Recognition of ThiS by a nanobody

A methionine projects from the last strand of ThiS, a small thiamine biosynthesis protein from the Bacteroidota/Chlorobiota group. Beside it lies a hydrophobic patch, and beyond it a polar tail.

Target sequence: MTIYLNDTAKECESSISLLGFLQTESLAEARGIAVAVNQSVVPRSDWETYQLKNQDQVMVIRATQGG

Starting nanobody: EVQLVESGGGLVQAGGSLRLFCAASGFTVGDSPIAWLRQAPGKRREWVADINLDGDTDYADSVKDRFTISRDNAKNTVSLQMNSLKPEDTAIYFCARFDLEFDEDGDVVTEGKIYWGQGTQVTVSS

The predicted pose of the binder on its target:
Amino acid sequence: MTIYLNDTAKECESSISLLGFLQTESLAEARGIAVAVNQSVVPRSDWETYQLKNQDQVMVIRATQGG
Amino acid sequence: EVQLVESGGGLVQAGGSLRLFCAASGFTVGDSPIAWLRQAPGKRREWVADINLDGDTDYADSVKDRFTISRDNAKNTVSLQMNSLKPEDTAIYFCARFDLEFDEDGDVVTEGKIYWGQGTQVTVSS
């Protein structure tokens, strides 16, 4: 399925969590990032359980340098 | 009430420059990440640039070295200086504010909202 990450389309497994997707993009361990799906921010505690759907728009913004 | 109002758009010839402004009310621009996104006709809204709480900036590869995002805390605005404009830069440009809470490790701990402005049209003619 196709997931949009910021300005880029990505192909990924047909069933993947937000955490799983961020792992493939090497973002799962980043600190101080905000992640939104379809214009709704998803807190880090929800990444593991959030199931992505085809055509979902994932936006990642570095909010701070992290701690 | 949180509001964002974009301005500075217009018609410009290829190779030209424009400076966009995002005027914020209801929050201080230095307290949250602010991004510029754009939407060309028939296309998805795509990320262009952002500036974070620390003043660090990131840019899409397609605009890197041509666009500069900056923040003016005294005027409570964020701006996007766009140089060397190309026809493919034609779009409605939006600023967005991310309403976030972080824990001590820098992780987002609450659901937040993205606030959008109305957009400002930029048209680059060949």

Numbering runs sequentially along each chain and follows no antibody scheme. The methionine, target M59, and nearby I61 meet the binder's framework and its CDR3 residue F98. CDR2 follows target R62 through Q65, while CDR3 extends across target A34 and V41 to R31 and R44. Every structure and binding verdict here comes from computation, and none from experiment. Mutations always refer to the binder.

Round 1. D56→E lengthens an acid that hydrogen-bonds to target Q65, and G106→L adds a side chain where the backbone pairs with target G32. When both are introduced, the predicted complex is tighter. Both bonds persist, E56 rests against Q65, and L106 reaches target R31, T64 and G66. The added packing may outweigh a lost salt bridge between binder D107 and target R44. This design becomes the current lead.

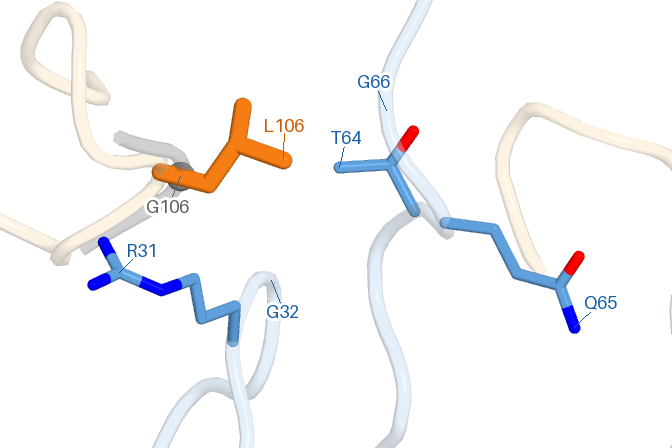
G106→L beside target R31, G32, T64 and G66, with the old residue gray, the new one orange and the target's residues blue. These views use one predicted model apiece and draw its polar contacts as dashes; a bond that most other predictions lack is treated as absent in the text.

Round 2. N52→F replaces an amide that bonds to the target R62 backbone and touches A63, while F102→S removes a ring from target G32 and A63. After these mutations, predicted affinity matches that of the current lead, which stays. F52 spreads along target R62 through Q65, whereas S102 only grazes T64. Packing gained in one loop may offset packing lost in the other.

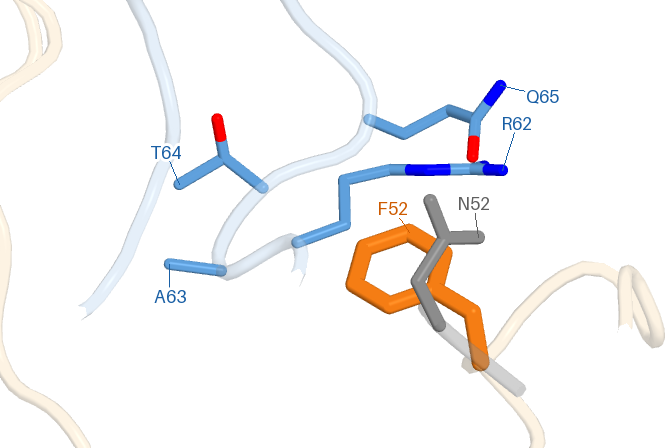
N52→F with target R62, A63, T64 and Q65.

Round 3. P33→Y and N52→Y put tyrosines where the proline contacts target I61 and A63 and the asparagine holds the R62 backbone. For this pair, the computed verdict is strongly unfavorable, and it is discarded. The variant cannot be placed reliably on the target. Two large rings may crowd the space around A63.

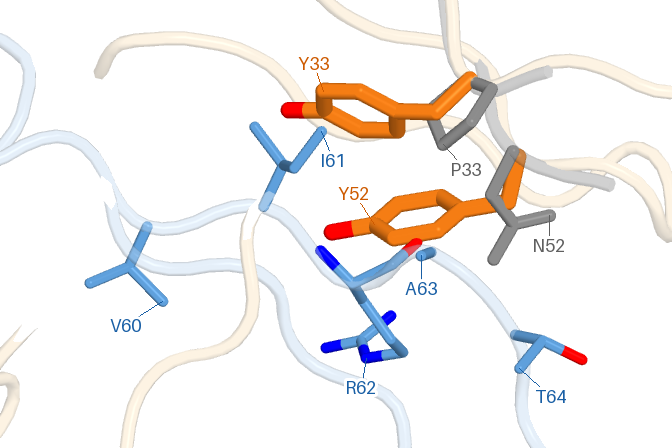
P33→Y and N52→Y, overlaid on the earlier pose, near target I61, R62 and A63.

Round 4. F98→Q replaces the ring on target M59 and I61, and E111→Y replaces an acid touching target P43 near the like-charged D46. The verdict is greatly reduced predicted binding, and neither is kept. No dependable arrangement emerges. A polar amide plausibly suits the hydrophobic patch poorly, though the tyrosine may contribute.

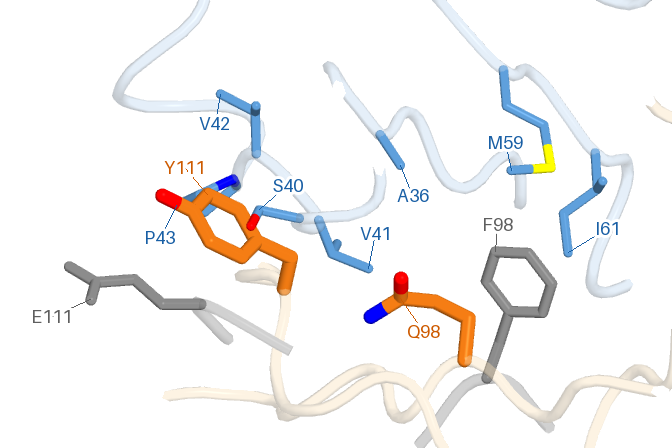
F98→Q and E111→Y, overlaid on the earlier pose, near target P43, M59 and I61.

Round 5. D105→Y alters a residue whose backbone bonds to target R31, and G112→Q enlarges one that skims target V41. With both introduced, the modelled complex is about as tight, so the current lead stands. Q112 now leans on V41, but Y105 hardly meets R31 and binder P33 leaves target I61. These small changes may cancel.

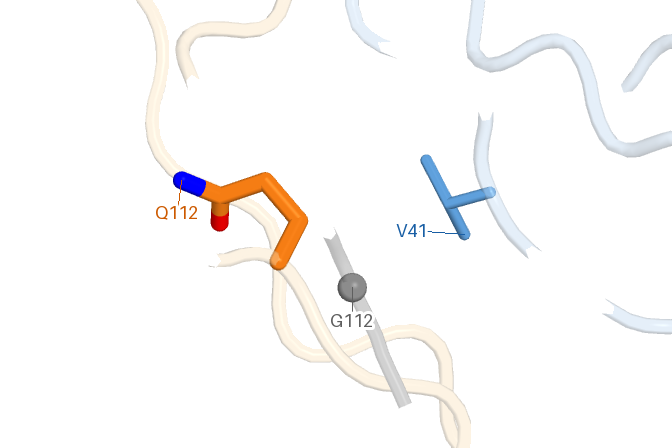
G112→Q beside target V41.

Round 6. N52→Q extends the amide bonded to target R62, and L106→S shrinks the side chain against target R31, T64 and G66. Afterward, expected affinity is level with the current lead, which is retained. Q52 preserves its bond. S106 gives up the packing and CDR2 loses bonds to target A63 and T64, but binder D107 finds new ones to target G32 and Q65, perhaps in compensation.

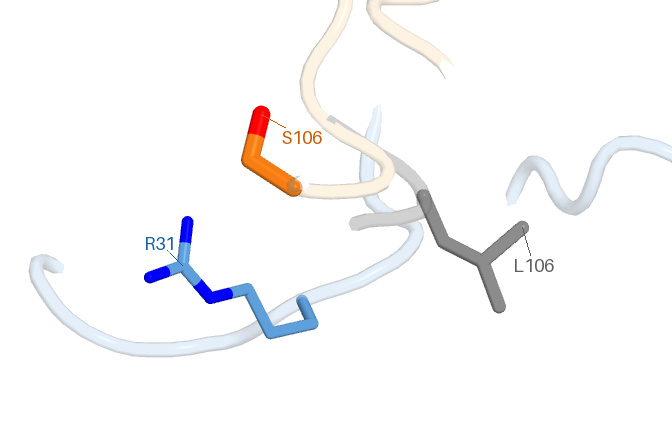
L106→S near target R31, with the old binder overlaid on the new pose.

Round 7. L53→W enlarges a residue lying against target A63 and T64, and L100→E charges one resting on target A34 and V41. Looking at both, the prediction is very unfavorable, and they are dropped. The binder's placement becomes uncertain. Burying a carboxylate against nonpolar side chains is a likely cost, and the bulky indole may be another.

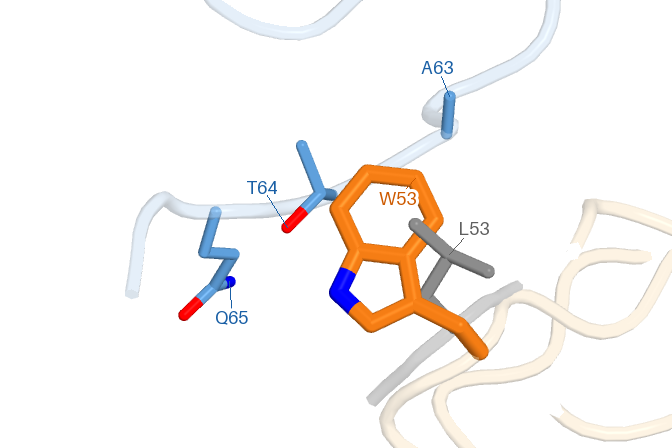
L53→W, overlaid on the earlier pose, near target A63, T64 and Q65.

Round 8. D54→L replaces an acid bonded to target T64 and the Q65 backbone, while L106→F changes the leucine on target R31, T64 and G66. The computed verdict is essentially unchanged binding, and the current lead remains. L54 contacts Q65, F106 contacts T64, and binder D107 regains its salt bridge to target R44, which may repay the missing hydrogen bonds.

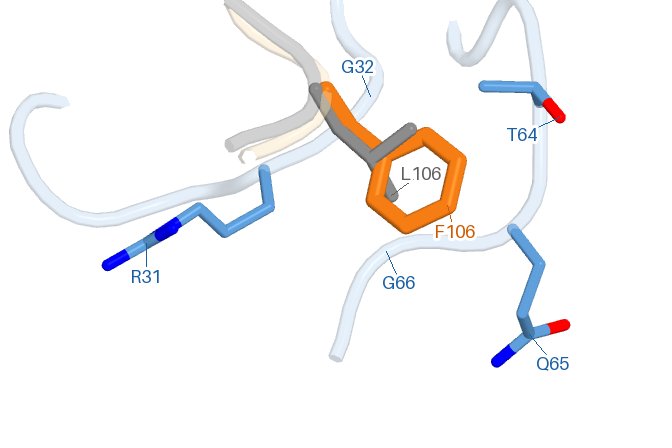
L106→F with target R31, G32, T64 and G66.

Round 9. D58→Q neutralizes a salt-bridge partner of target R62, and L100→W enlarges the leucine on target A34 and V41. When they are introduced, the predicted complex is weaker, so neither is adopted. Q58 scarcely reaches R62, W100 trades V41 for target A63, and binder N52 loses its bond to R62. Either the missing charge or displacement by the indole could be responsible.

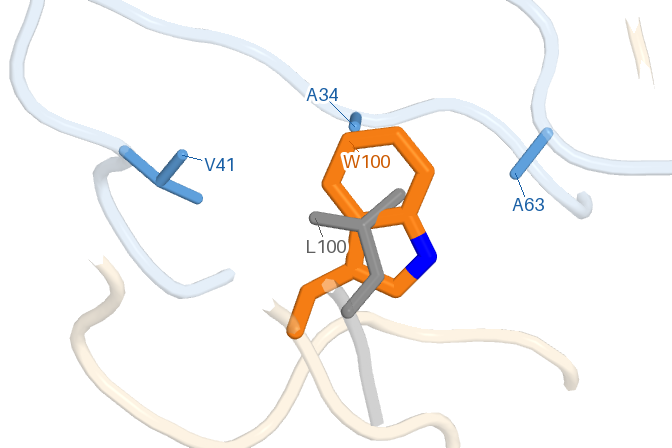
L100→W with target A34, V41 and A63.

Round 10. T57→I changes a residue with no lasting target contact, and D105→E lengthens the acid whose backbone bonds to target R31. After these mutations, the binder shows a large gain in predicted affinity and becomes the current lead. I57 merely brushes target R62, as E105 does R31. Binder D107 gains contact with R31 and a backbone bond to target G32, while binder L53 and L106 lose contacts. These shifts do not explain so large a gain.

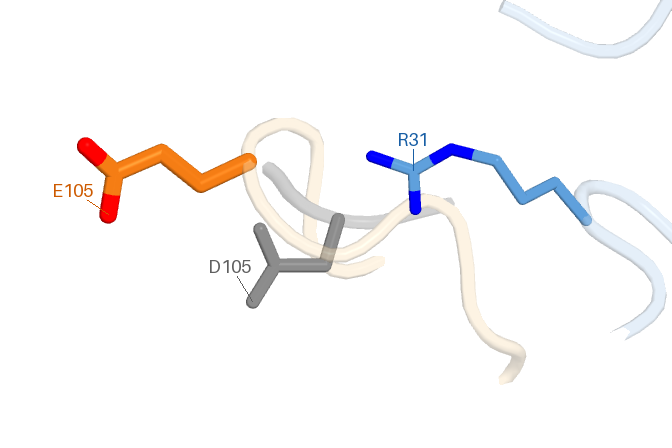
D105→E beside target R31.

Round 11. D58→T removes the acid paired with target R62, and F98→M replaces the ring on target M59 and I61. Here the modelled verdict is unfavorable, and the pair is set aside. M98 keeps both contacts and adds target A34, but T58 disengages and binder E56 no longer lies against R62. A looser hold on the arginine is a plausible cause, as is loss of the rigid ring.

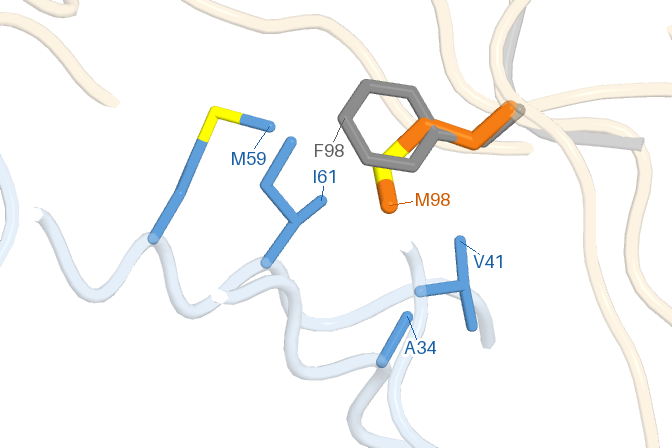
F98→M with target A34, V41, M59 and I61.

Round 12. N52→M replaces the amide bonded to the target R62 backbone, and D107→L replaces an acid that touches target R31 and bonds to G32. The verdict is sharply reduced predicted binding, leaving the current lead in place. Both side-chain hydrogen bonds vanish, and binder D54 and E56 lose interactions with target Q65. Disturbance of CDR2 may matter, but the lost R62 bond is an incomplete explanation, since F52 also lacks it in round 2.

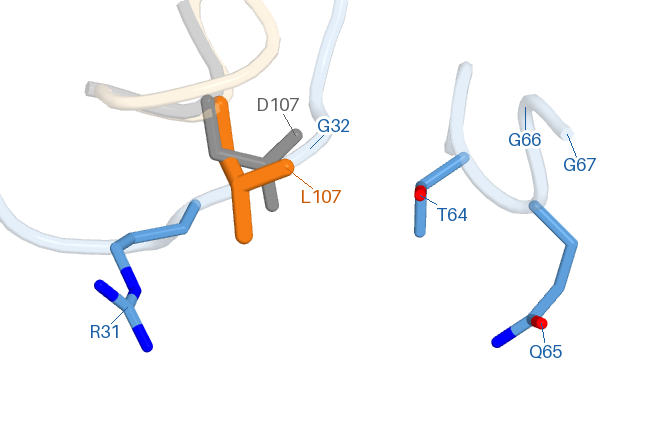
D107→L near target R31, G32 and T64 through G67.

Round 13. D50→L changes a residue against target I61, and E56→T shortens one that touches target Q65 and forms a salt bridge with R62. With these in place, the computed complex is much weaker and is not pursued. L50 adds contact with target M59, but binder L37 and R44 leave target M59 and Y4, respectively, and T56 hardly reaches R62. Both the broken ion pair and a shifted framework may contribute.

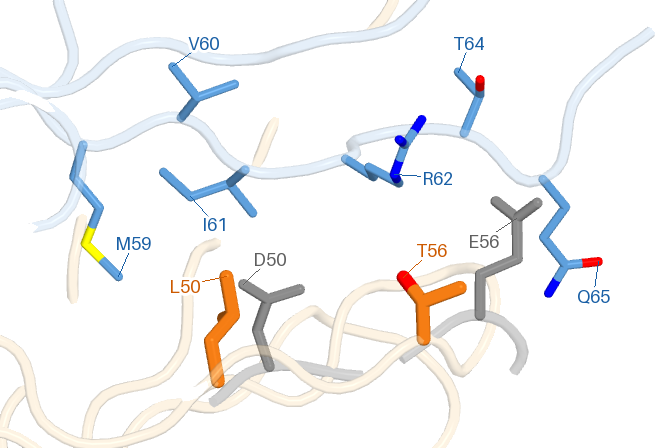
D50→L and E56→T with target M59, I61, R62 and Q65.

Round 14. P33→V replaces the proline on target I61 and A63, and V108→D puts an acid where valine meets target R44. Afterward, predicted affinity falls far below that of the current lead, which stays. V33 keeps the same partners and D108 gains a salt bridge to that arginine, while binder D107 loses a bond to target G32. The contacts leave the size of the loss unexplained, though proline's rigidity may matter.

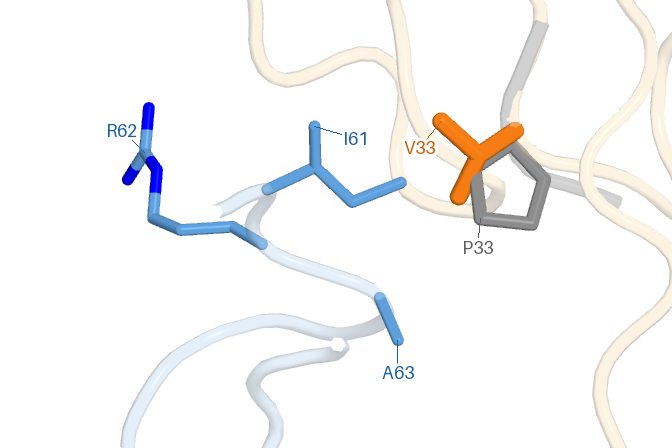
P33→V with target I61, R62 and A63.

Round 15. L53→F enlarges a residue just touching target A63, and I57→T restores threonine at the fringe of target R62. Taken together, they receive an unfavorable prediction and are not kept. F53 covers target A63 through Q65, but binder N52 and D54 lose their bonds to the target backbone. The ring may unsettle its neighbors, or the reversion may undo part of the gain from round 10.

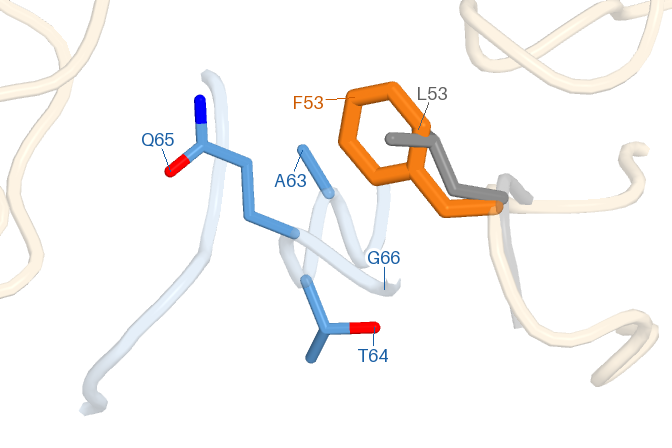
L53→F with target A63, T64, Q65 and G66.

Round 16. D54→N neutralizes the acid bonded to target T64 and Q65, and T110→F enlarges a residue grazing target P43. The modelled verdict is reduced binding, and the current lead holds. N54 keeps only the T64 bond, and F110 gains nothing. Weaker engagement of Q65 may contribute, although round 8 shows that D54 can be replaced in another setting.

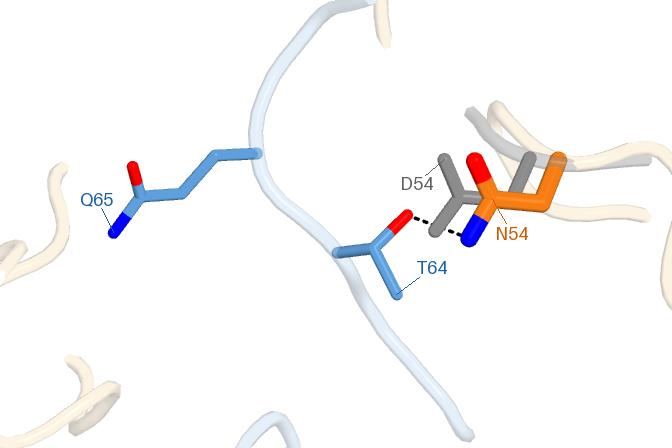
D54→N with target T64 and Q65.

Round 17. L106→I alters a residue whose backbone now bonds to target R31, and D107→Y replaces the acid at target R31 and G32. When both are introduced, the predicted complex is little different in strength, and the current lead continues. I106 makes only glancing contact, while Y107 retains the backbone pairing with G32 and reaches target G66 and G67. New packing may substitute for the acid's hydrogen bond.

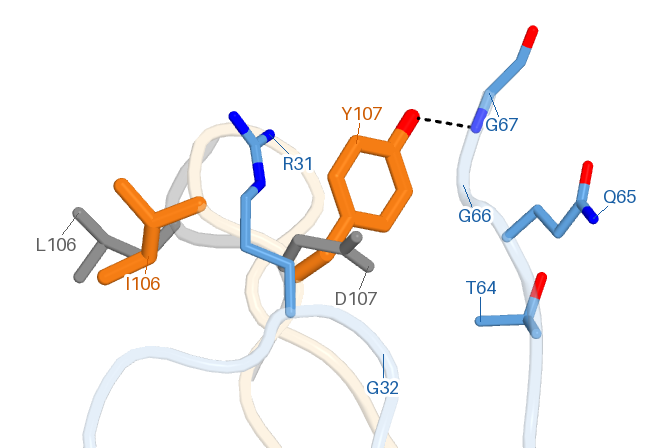
L106→I and D107→Y with target R31, G32, G66 and G67.

Round 18. L53→R replaces the leucine skimming target A63, and D107→L again replaces the acid at target R31 and G32. After these mutations, the binder gains predicted affinity and becomes the current lead. R53 hydrogen-bonds to target T64, while L107 keeps the G32 backbone pairing and lies against R31 and G66. Either new contact may help. The result suggests that the loss in round 12 owes more to N52→M, or to that combination, than to L107 itself.

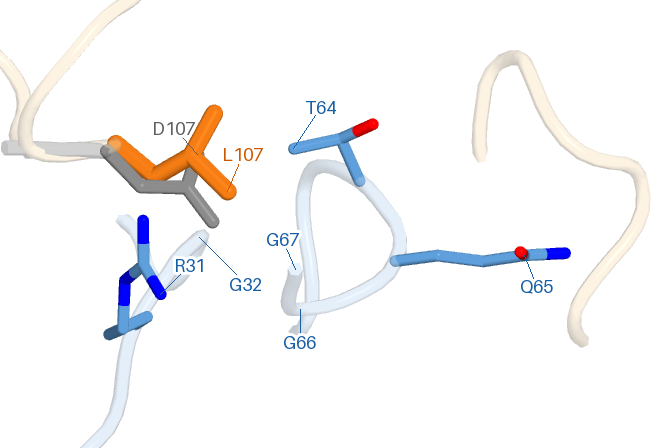
D107→L near target R31, G32 and T64 through G67.

Round 19. R53→Y replaces the arginine bonded to target T64, and V109→Y enlarges a valine that sits on target A34 and pairs with the target R44 backbone. The computed verdict is greatly reduced binding, and neither is carried forward. Y53 spans target T64 through G66 and Y109 spreads over target G32 through A34 and A63, but binder D54 loses its hydrogen bonds. The rings may push the target's tail out of register with CDR2.

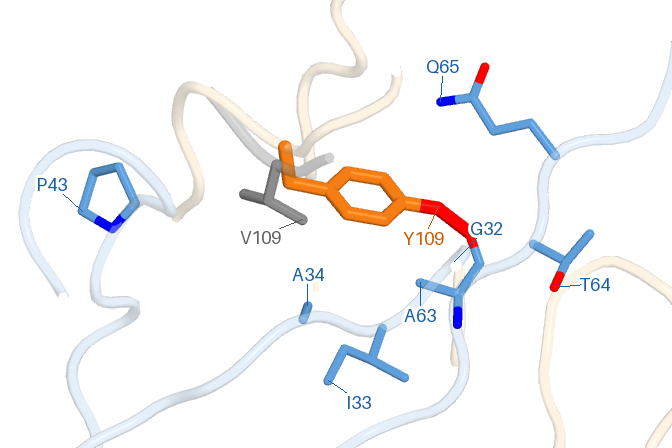
V109→Y with target G32, I33, A34 and A63.

The best design overall is that of round 18, predicted to bind far better than the starting nanobody. It carries L53→R, D56→E, T57→I, D105→E, G106→L and D107→L.

Final nanobody: EVQLVESGGGLVQAGGSLRLFCAASGFTVGDSPIAWLRQAPGKRREWVADINRDGEIDYADSVKDRFTISRDNAKNTVSLQMNSLKPEDTAIYFCARFDLEFDEELLVVTEGKIYWGQGTQVTVSS

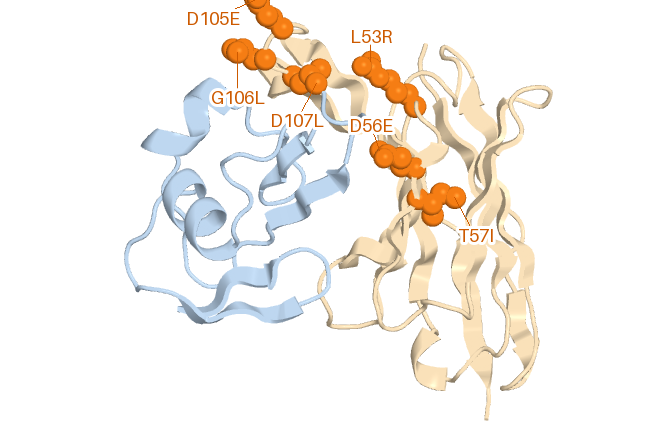
The final complex, with the target pale blue, the binder pale orange and side chains that differ from the start as orange spheres.

Because every round changes two residues, preferences at single positions are inferences. At the center, the predictions favor a fitted nonpolar surface: binder F98 on target M59 and I61, L100 on target A34 and V41, and compact P33 and V109, with framework L37 and W47 alongside. Toward the tail they favor a polar CDR2, in which the acids E56 and D58 pair with target R62 and N52, R53 and D54 supply hydrogen bonds. Binder I57 and E105 are favored together, for reasons the contacts leave open. Binder positions 106 and 107 accept varied side chains, with backbone pairing to target G32 as the recurring feature.

The predictions disfavor designs that put polar groups at binder 98 or 100, remove the acids at 56 or 58, replace P33, or place large rings at 53, 100 or 109. Added packing appears useful against ThiS chiefly when it leaves the hydrophobic center and the polar bonds of CDR2 intact.